# Mutating a nanobody against a probable Flavobacterium lipoprotein

The target was a probable lipoprotein from Flavobacterium, possibly just one domain of it: MKKISLFLVLFILVSCKSGQESKSNVELTSKKEVLFNDYAFEITKILSDSRCPEGTNCIWAGELVIEVSVWQEHKLIESSVLTFSQKTREENLAWFSKFLPKDKTLQSILISPNKTDKTLLLKDYKLKLVIIP

The starting binder was a nanobody (VHH): QVQLQESGGGSVQPGGSLTLSCAASGYTFSSYTMGWFRQAPGKENEGVAAILASTGRTTYADSVKGRFTISRDNAKDTVYLRMNSLKPEDTAIYYCASAKGDSFALSAFAYWGQGTQVTVSS

The two are predicted to dock like this:
């Protein structure tokens, strides 16, 4: 009595669940930290924060203006003033993408915290870079 | 005592130009965002233009972009609104106002001038 081979059952179980879209998040803060490709990033100044505070009525949406420094192997590579508004999204994505690995795409940049009636300090600001492979 | 005084209003024909001025006193002018607002008869008050305290960046209502220019002179404690290519719908009382720091929240504009009339008609 020949036993039927069970290779077919094993092949079905080897179906890999390849993560189709695995987002990764990297955060920029006022602390100099390596984020990708040996580049370290640091928010060095908050030049202006005119974003609409939560719970208020604003005539215009406003913007955030910051200075960011980029370092490689303890050496300053670039320092740039970035403006975050509805009009500057693509410009900011392009600027950060210069430092990304070629196989990665920067999807969005999220700013936290939202502005409130409380004064924010440099150490409070975070940029979340949402990266997809 | 904070005072804001507008000047430069008047009557012009369509396509004409005017420059409004607002002289400020009683506070540290350079620390304030300055704004121009207008109110036409029977309409709500509308933000026209603003210039931020910290960076000097400007913003405009869509209806005036390309025609109006806001500027400030911190040495003279004065904000200006240069209005070109004026239209009948620009007819309104124009007010300057100030908000401490960088804010576009309406409630942050704590100081207001008395207004100056601009009339655009043939």
């Amino acid at each position: 009595m020949k036993k039927i081979s069970l290779f077919l059952v094993l092949f079905i179980l080897v179906s890999c669940k390849s993560g189709q879209e695995s987002k990764s998040n990297v955060e920029l803060t006022s602390k100099k930290e390596v984020l990708f490709n040996d580049y370290a990033f640091e928010i060095t100044k908050i030049l202006s924060d005119s974003r609409c505070p939560e719970g208020t009525n604003c005539i215009w949406a406003g913007e955030l203006v910051i200075e960011v420094s980029v370092w490689q192997e303890h050496k300053l590579i670039e320092s740039s003033v970035l403006t975050f508004s509805q009009k500057t999204r693509e410009e900011n994505l392009a600027w950060f993408s210069k430092f990304l690995p070629k196989d990665k795409t920067l999807q969005s940049i999220l700013i936290s915290p939202n502005k409130t009636d409380k004064t924010l300090l440099l150490k409070d600001y975070k940029l979340k870079l949402v990266i997809i492979p | 005592q904070v005072q804001l005084q507008e000047s430069g209003g008047g009557s012009v024909q369509p396509g004409g130009s005017l420059t409004l001025s607002c002289a400020a006193s009683g506070y540290t002018f350079s620390s304030y965002t300055m704004g121009w607002f207008r109110q036409a008869p029977g309409k709500e008050n509308e933000g026209v233009a603003a210039i931020l305290a910290s960076t000097g960046r400007t913003t405009y209502a869509d209806s005036v972009k390309g025609r109006f220019t806001i500027s400030r002179d911190n040495a003279k404690d004065t904000v200006y609104l240069r209005m070109n290519s004026l239209k009948p719908e620009d007819t309104a009382i124009y007010y300057c106002a100030s908000a401490k720091g960088d804010s576009f929240a309406l409630s942050a504009f704590a100081y207001w001038g008395q207004g100056t009339q601009v009339t655009v008609s043939s």

The site combined strand residues of the target, including Leu47, Ser48 and Val65, with loop residues, notably Ser50 and the stretch from Asn57 to Glu63. The nanobody met it through CDR2, CDR3 and a few framework positions. Numbering is sequential along each chain and follows no antibody scheme.

Every structure here, and every gain, loss or tie, is a computational estimate rather than a measurement. Each step mutated the reference, meaning the best design up to that point, and was compared with it.

## Step 1: F104G

The binder's Phe104, in CDR3, lay against the target's Ser50, Trp60 and Gly62 and made a backbone-to-backbone hydrogen bond with Ile59. Replacing it with glycine was expected to hurt badly, and no reliable pose emerged. Glycine probably left that surface uncovered while loosening the loop.

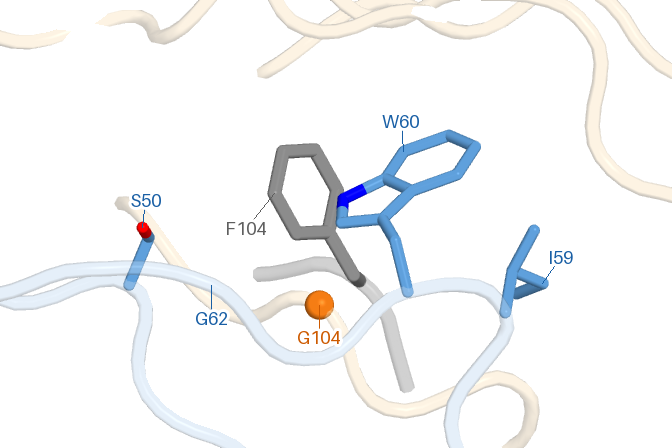
F104G beside the target's Ser50, Ile59, Trp60 and Gly62, with the old side chain gray, the new one orange and target residues blue. Dashes in these pictures mark polar contacts in a single prediction; the text follows the consensus of the predictions, so the two can differ.

## Step 2: L52A and S54Y

In CDR2, Leu52 rested on the target's Ser50, while Ser54 only grazed Leu47 and Ser48. Together, the two mutations were expected to hurt severely. The complex could not be modelled with confidence, leaving open whether lost packing at 52, added bulk at 54 or both were responsible.

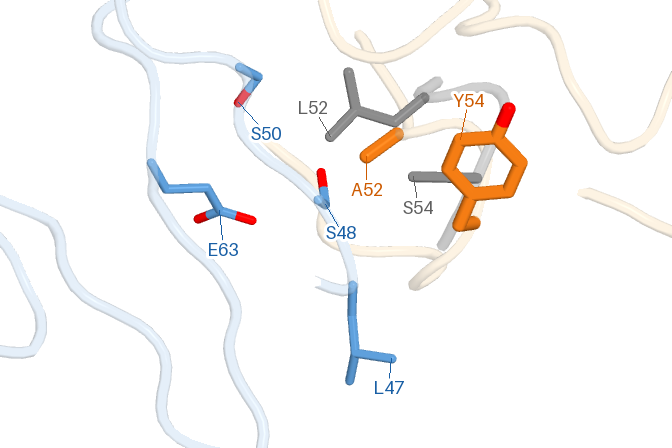
L52A and S54Y with the target's Leu47, Ser48, Ser50 and Glu63.

## Step 3: L52K and L106Y

This step paired a mutation of Leu52, the contact to target Ser50, with one in CDR3, where Leu106 touched the target's Ile59 and shared a backbone hydrogen bond with Asn57. The pair was expected to hurt greatly and gave no dependable pose. Burying lysine's charge could have been costly, but this step alone could not separate the two mutations.

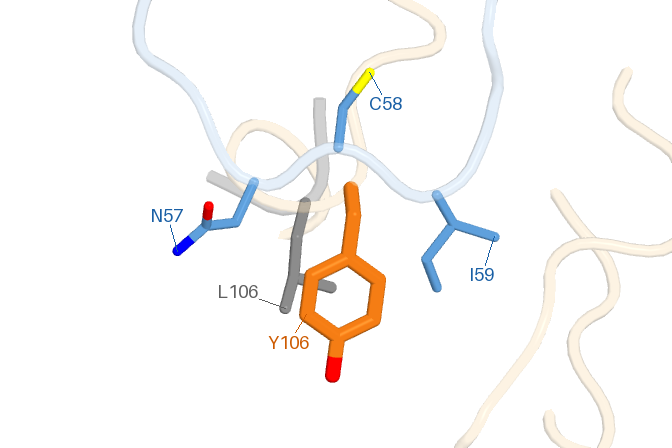
L106Y near the target's Asn57, Cys58 and Ile59.

## Step 4: R57M and F104S

The binder's Arg57, in CDR2, lay against the target's Glu63 and formed a salt bridge with it; Phe104 covered Ser50, Trp60 and Gly62. Mutating both was expected to hurt heavily, with the binding mode left uncertain. A charge pair and an aromatic ring were removed at once, and either loss might have sufficed.

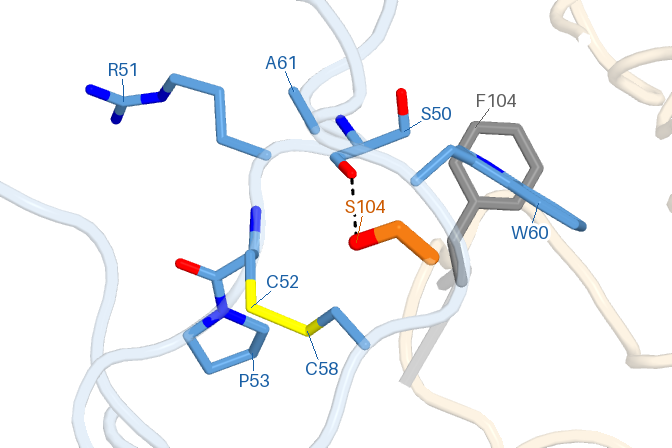
F104S amid target residues including Ser50, Pro53, Cys58 and Trp60.

## Step 5: T55Q

Thr55, in CDR2, sat against the target's Ser48. Glutamine here was expected to help, and the variant became the reference. Gln55 contacted Leu47 instead, so the gain may have come from reaching a hydrophobic neighbor on the strand.

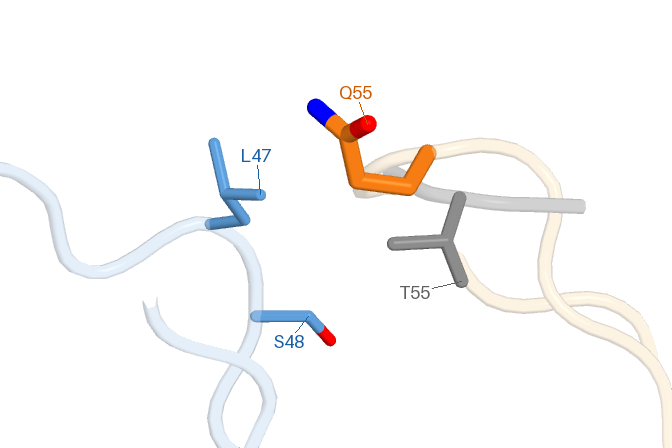
T55Q next to the target's Leu47 and Ser48.

## Step 6: L52F

Leu52, still lying on the target's Ser50, was exchanged for phenylalanine. This mutation by itself was expected to hurt a great deal, and the variant had no trustworthy pose. Both side chains are hydrophobic, which suggested that shape mattered and that a broad, rigid ring did not fit.

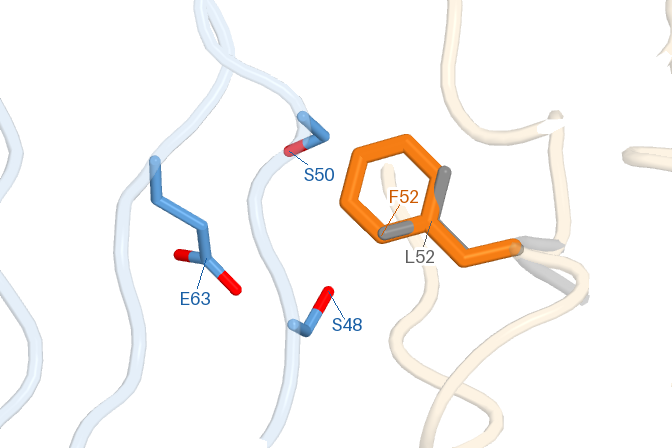
L52F laid onto the earlier design's pose, with the target's Ser48, Ser50 and Glu63.

## Step 7: R57Y and A105Y

In the current reference, Arg57 touched the target's Val65 as well as its salt-bridge partner Glu63. Ala105, in CDR3, only brushed Thr56, Asn57 and Cys58. Two tyrosines were expected to hurt substantially, and no convincing complex was predicted. Losing the salt bridge was a plausible cause, but so was crowding at 105.

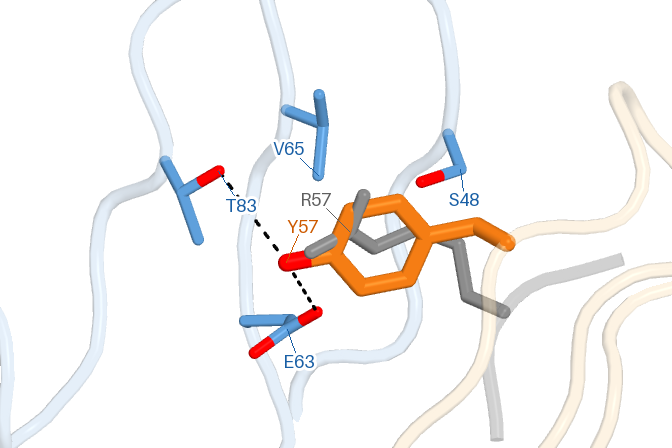
R57Y with the target's Ser48, Glu63, Val65 and Thr83.

## Step 8: F104Y and L106Y

Phe104 covered the target's Ser50, Trp60 and Gly62, Leu106 leaned on Ile59, and each made a backbone hydrogen bond to that loop. Changing both to tyrosine was expected to help, so both were carried forward.

Tyr104 kept all of phenylalanine's contacts. Tyr106 kept the bond to Asn57 and spread across Asn57, Cys58 and Ile59. That wider coverage may explain the gain, although neither mutation was tested alone. Since tyrosine was accommodated at 106 here, L52K became the likelier cause of the loss in step 3.

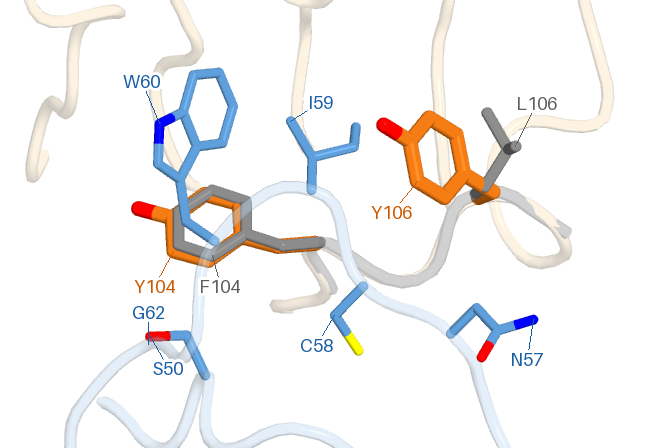
F104Y and L106Y against the target's Ser50, Asn57, Cys58, Ile59, Trp60 and Gly62.

## Step 9: Y104S

The binder's Tyr104, now spanning the target's Ser50, Trp60 and Gly62, was changed to serine. The expected effect was to hurt sharply, and the model settled on no credible pose. Serine retains a hydroxyl but lacks the ring, pointing to the ring as the useful part.

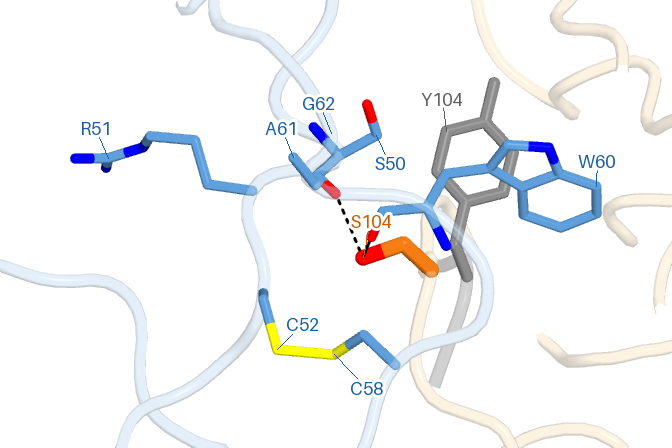
Y104S among target residues including Ser50, Cys58, Trp60 and Gly62.

## Step 10: Y104R

Arginine was tried next in place of Tyr104 and its contacts with the target's Ser50, Trp60 and Gly62. It was expected to hurt considerably, with no reliable placement of the nanobody. Size alone seemed insufficient: a flexible, charged chain probably made a poor substitute for a flat ring, even with the target's Glu63 nearby.

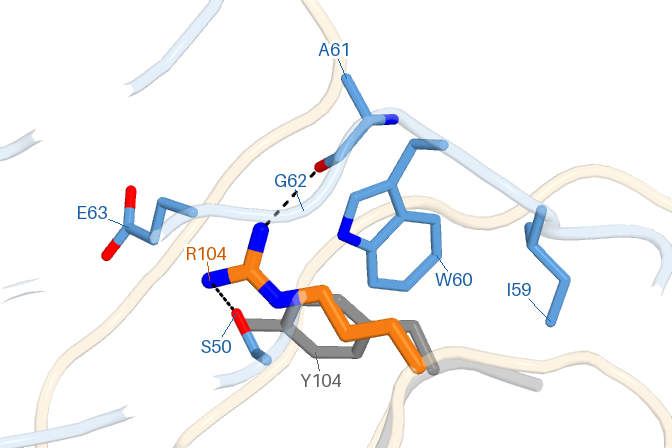
Y104R with target residues including Ser50, Trp60, Gly62 and Glu63.

## Step 11: L52D

Aspartate replaced Leu52 at its contact with the target's Ser50. This was expected to hurt badly, and the pose became uncertain. Aspartate is roughly leucine-shaped, but its carboxylate is costly to shield from water. Taken with L52F, this suggested that the position needed both a nonpolar surface and the right size.

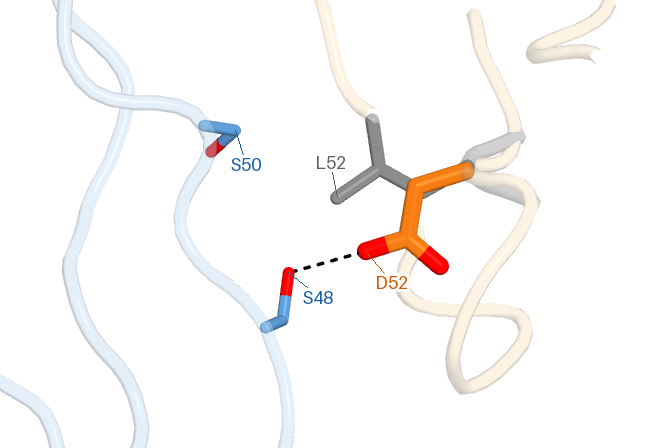
L52D near the target's Ser48 and Ser50.

## Step 12: Q55V

Gln55, which touched the target's Leu47, became valine. The mutation was expected to make little difference, and the reference kept glutamine. Val55 contacted both Leu47 and Ser48, while the binder's Arg57 lost its contact with Val65. Glutamine's length and amide therefore seemed dispensable; what it shared with valine, and threonine lacked, was the Leu47 contact.

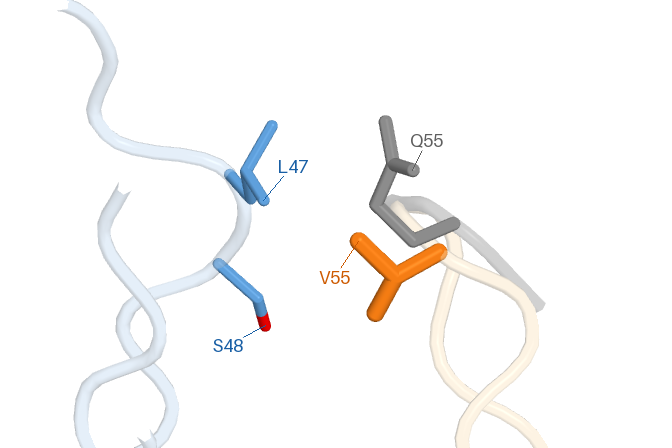
Q55V beside the target's Leu47 and Ser48.

## Step 13: T59E

The binder's Thr59, in CDR2, rested against the target's Trp60. Glutamate was expected to help, and this design took over as the reference. Glu59 lay against the same tryptophan with no new partner, so the contacts did not explain the improvement.

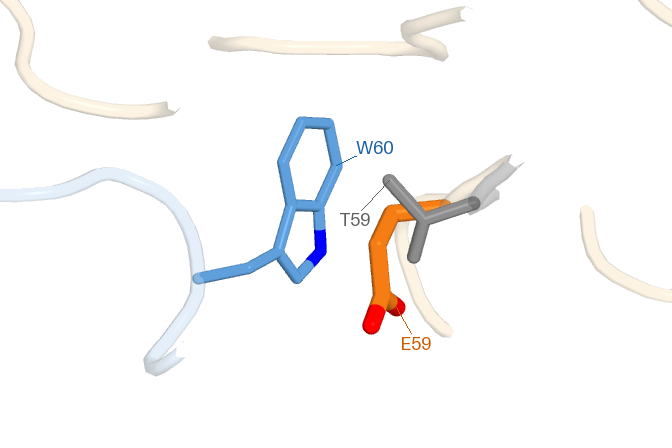
T59E alongside the target's Trp60.

## Step 14: Y104L

Leucine was substituted for Tyr104, whose ring covered the target's Ser50, Trp60 and Gly62. It was expected to hurt by a wide margin. Leu104 kept Ser50, Trp60 and the backbone bond to Ile59, but no longer reached Gly62. Elsewhere, the binder's Arg57 lost Val65 and its Asp102 lost a backbone hydrogen bond with Lys115. A ring may be needed to lie flat over the glycine and keep neighboring contacts in place.

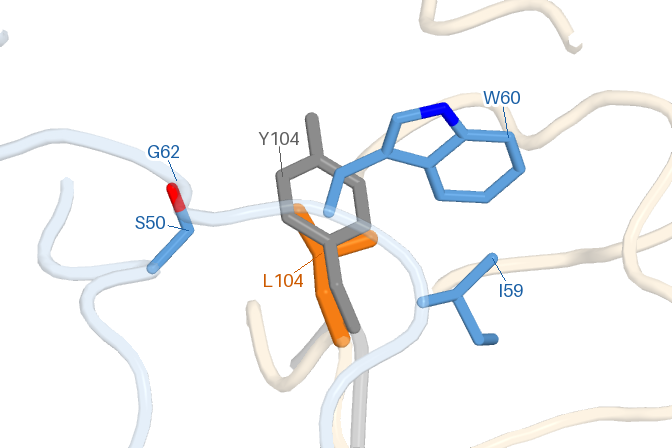
Y104L with the target's Ser50, Ile59, Trp60 and Gly62.

## Step 15: D102M

Asp102, in CDR3, hydrogen-bonded to the target's Ser48, touched Ser50 and made the backbone hydrogen bond with Lys115. Methionine was expected to hurt markedly. Met102 kept the Lys115 bond and lay against Ser48, but the hydrogen bond to Ser48 and the Ser50 contact disappeared, as did the binder's Ser54 contact with Ser48. These serines apparently suited a short polar partner better than a long hydrophobic one here.

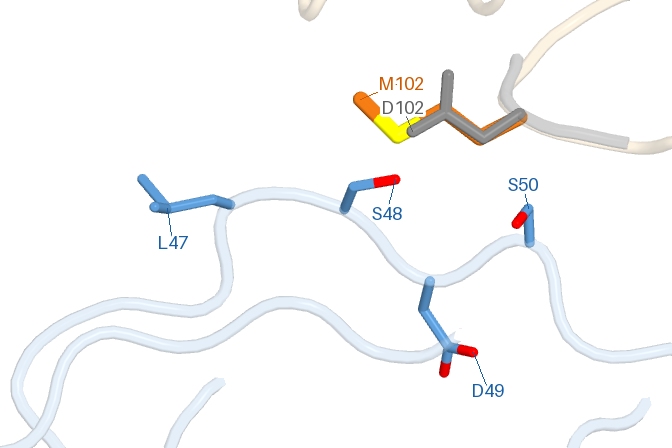
D102M near the target's Leu47, Ser48, Asp49 and Ser50.

## The final design

The best design was the reference from step 13, carrying T55Q, T59E, F104Y and L106Y. It was predicted to be far better than the starting nanobody, with a confidently modelled interface.

Its sequence was: QVQLQESGGGSVQPGGSLTLSCAASGYTFSSYTMGWFRQAPGKENEGVAAILASQGRTEYADSVKGRFTISRDNAKDTVYLRMNSLKPEDTAIYYCASAKGDSYAYSAFAYWGQGTQVTVSS

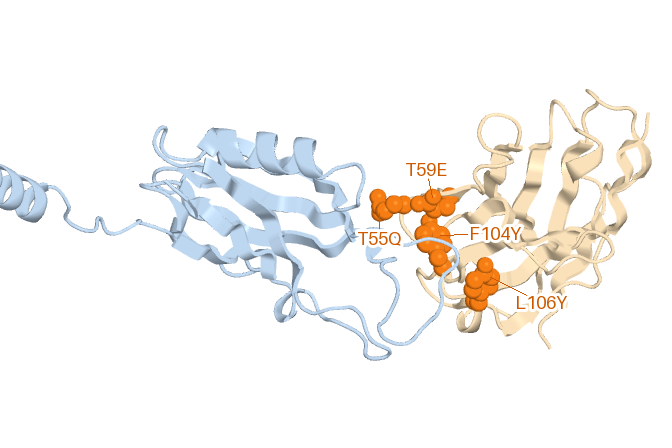
The whole final complex, with the target pale blue, the binder pale orange and side chains that differ from the start as orange spheres.

## What this target wants from a binder

The predictions favored a CDR3 that followed the target's Asn57 to Gly62 loop, held by backbone hydrogen bonds from binder positions 104 and 106. Position 104 needed an aromatic ring, phenylalanine or tyrosine, over Ser50, Trp60 and Gly62; small, aliphatic and positively charged replacements all fared poorly. Tyrosine at 106 was favored alongside Tyr104, and Asp102 was worth keeping as a hydrogen-bond partner for target Ser48.

In CDR2, the models preferred leucine at 52 against target Ser50, and argued against an aromatic ring or a charge there. Position 55 did best with a side chain touching Leu47, either glutamine or valine, and glutamate outperformed threonine at 59 beside Trp60. Retaining Arg57 and its salt bridge to Glu63 was the cautious choice, although it was only ever replaced together with another mutation. The same uncertainty applied to avoiding tyrosine at 54 and 105. The binder's Phe37 and Phe109 on target Ile59, and its Ala50 and Tyr60 at Trp60, also supported the modelled interface but were never varied.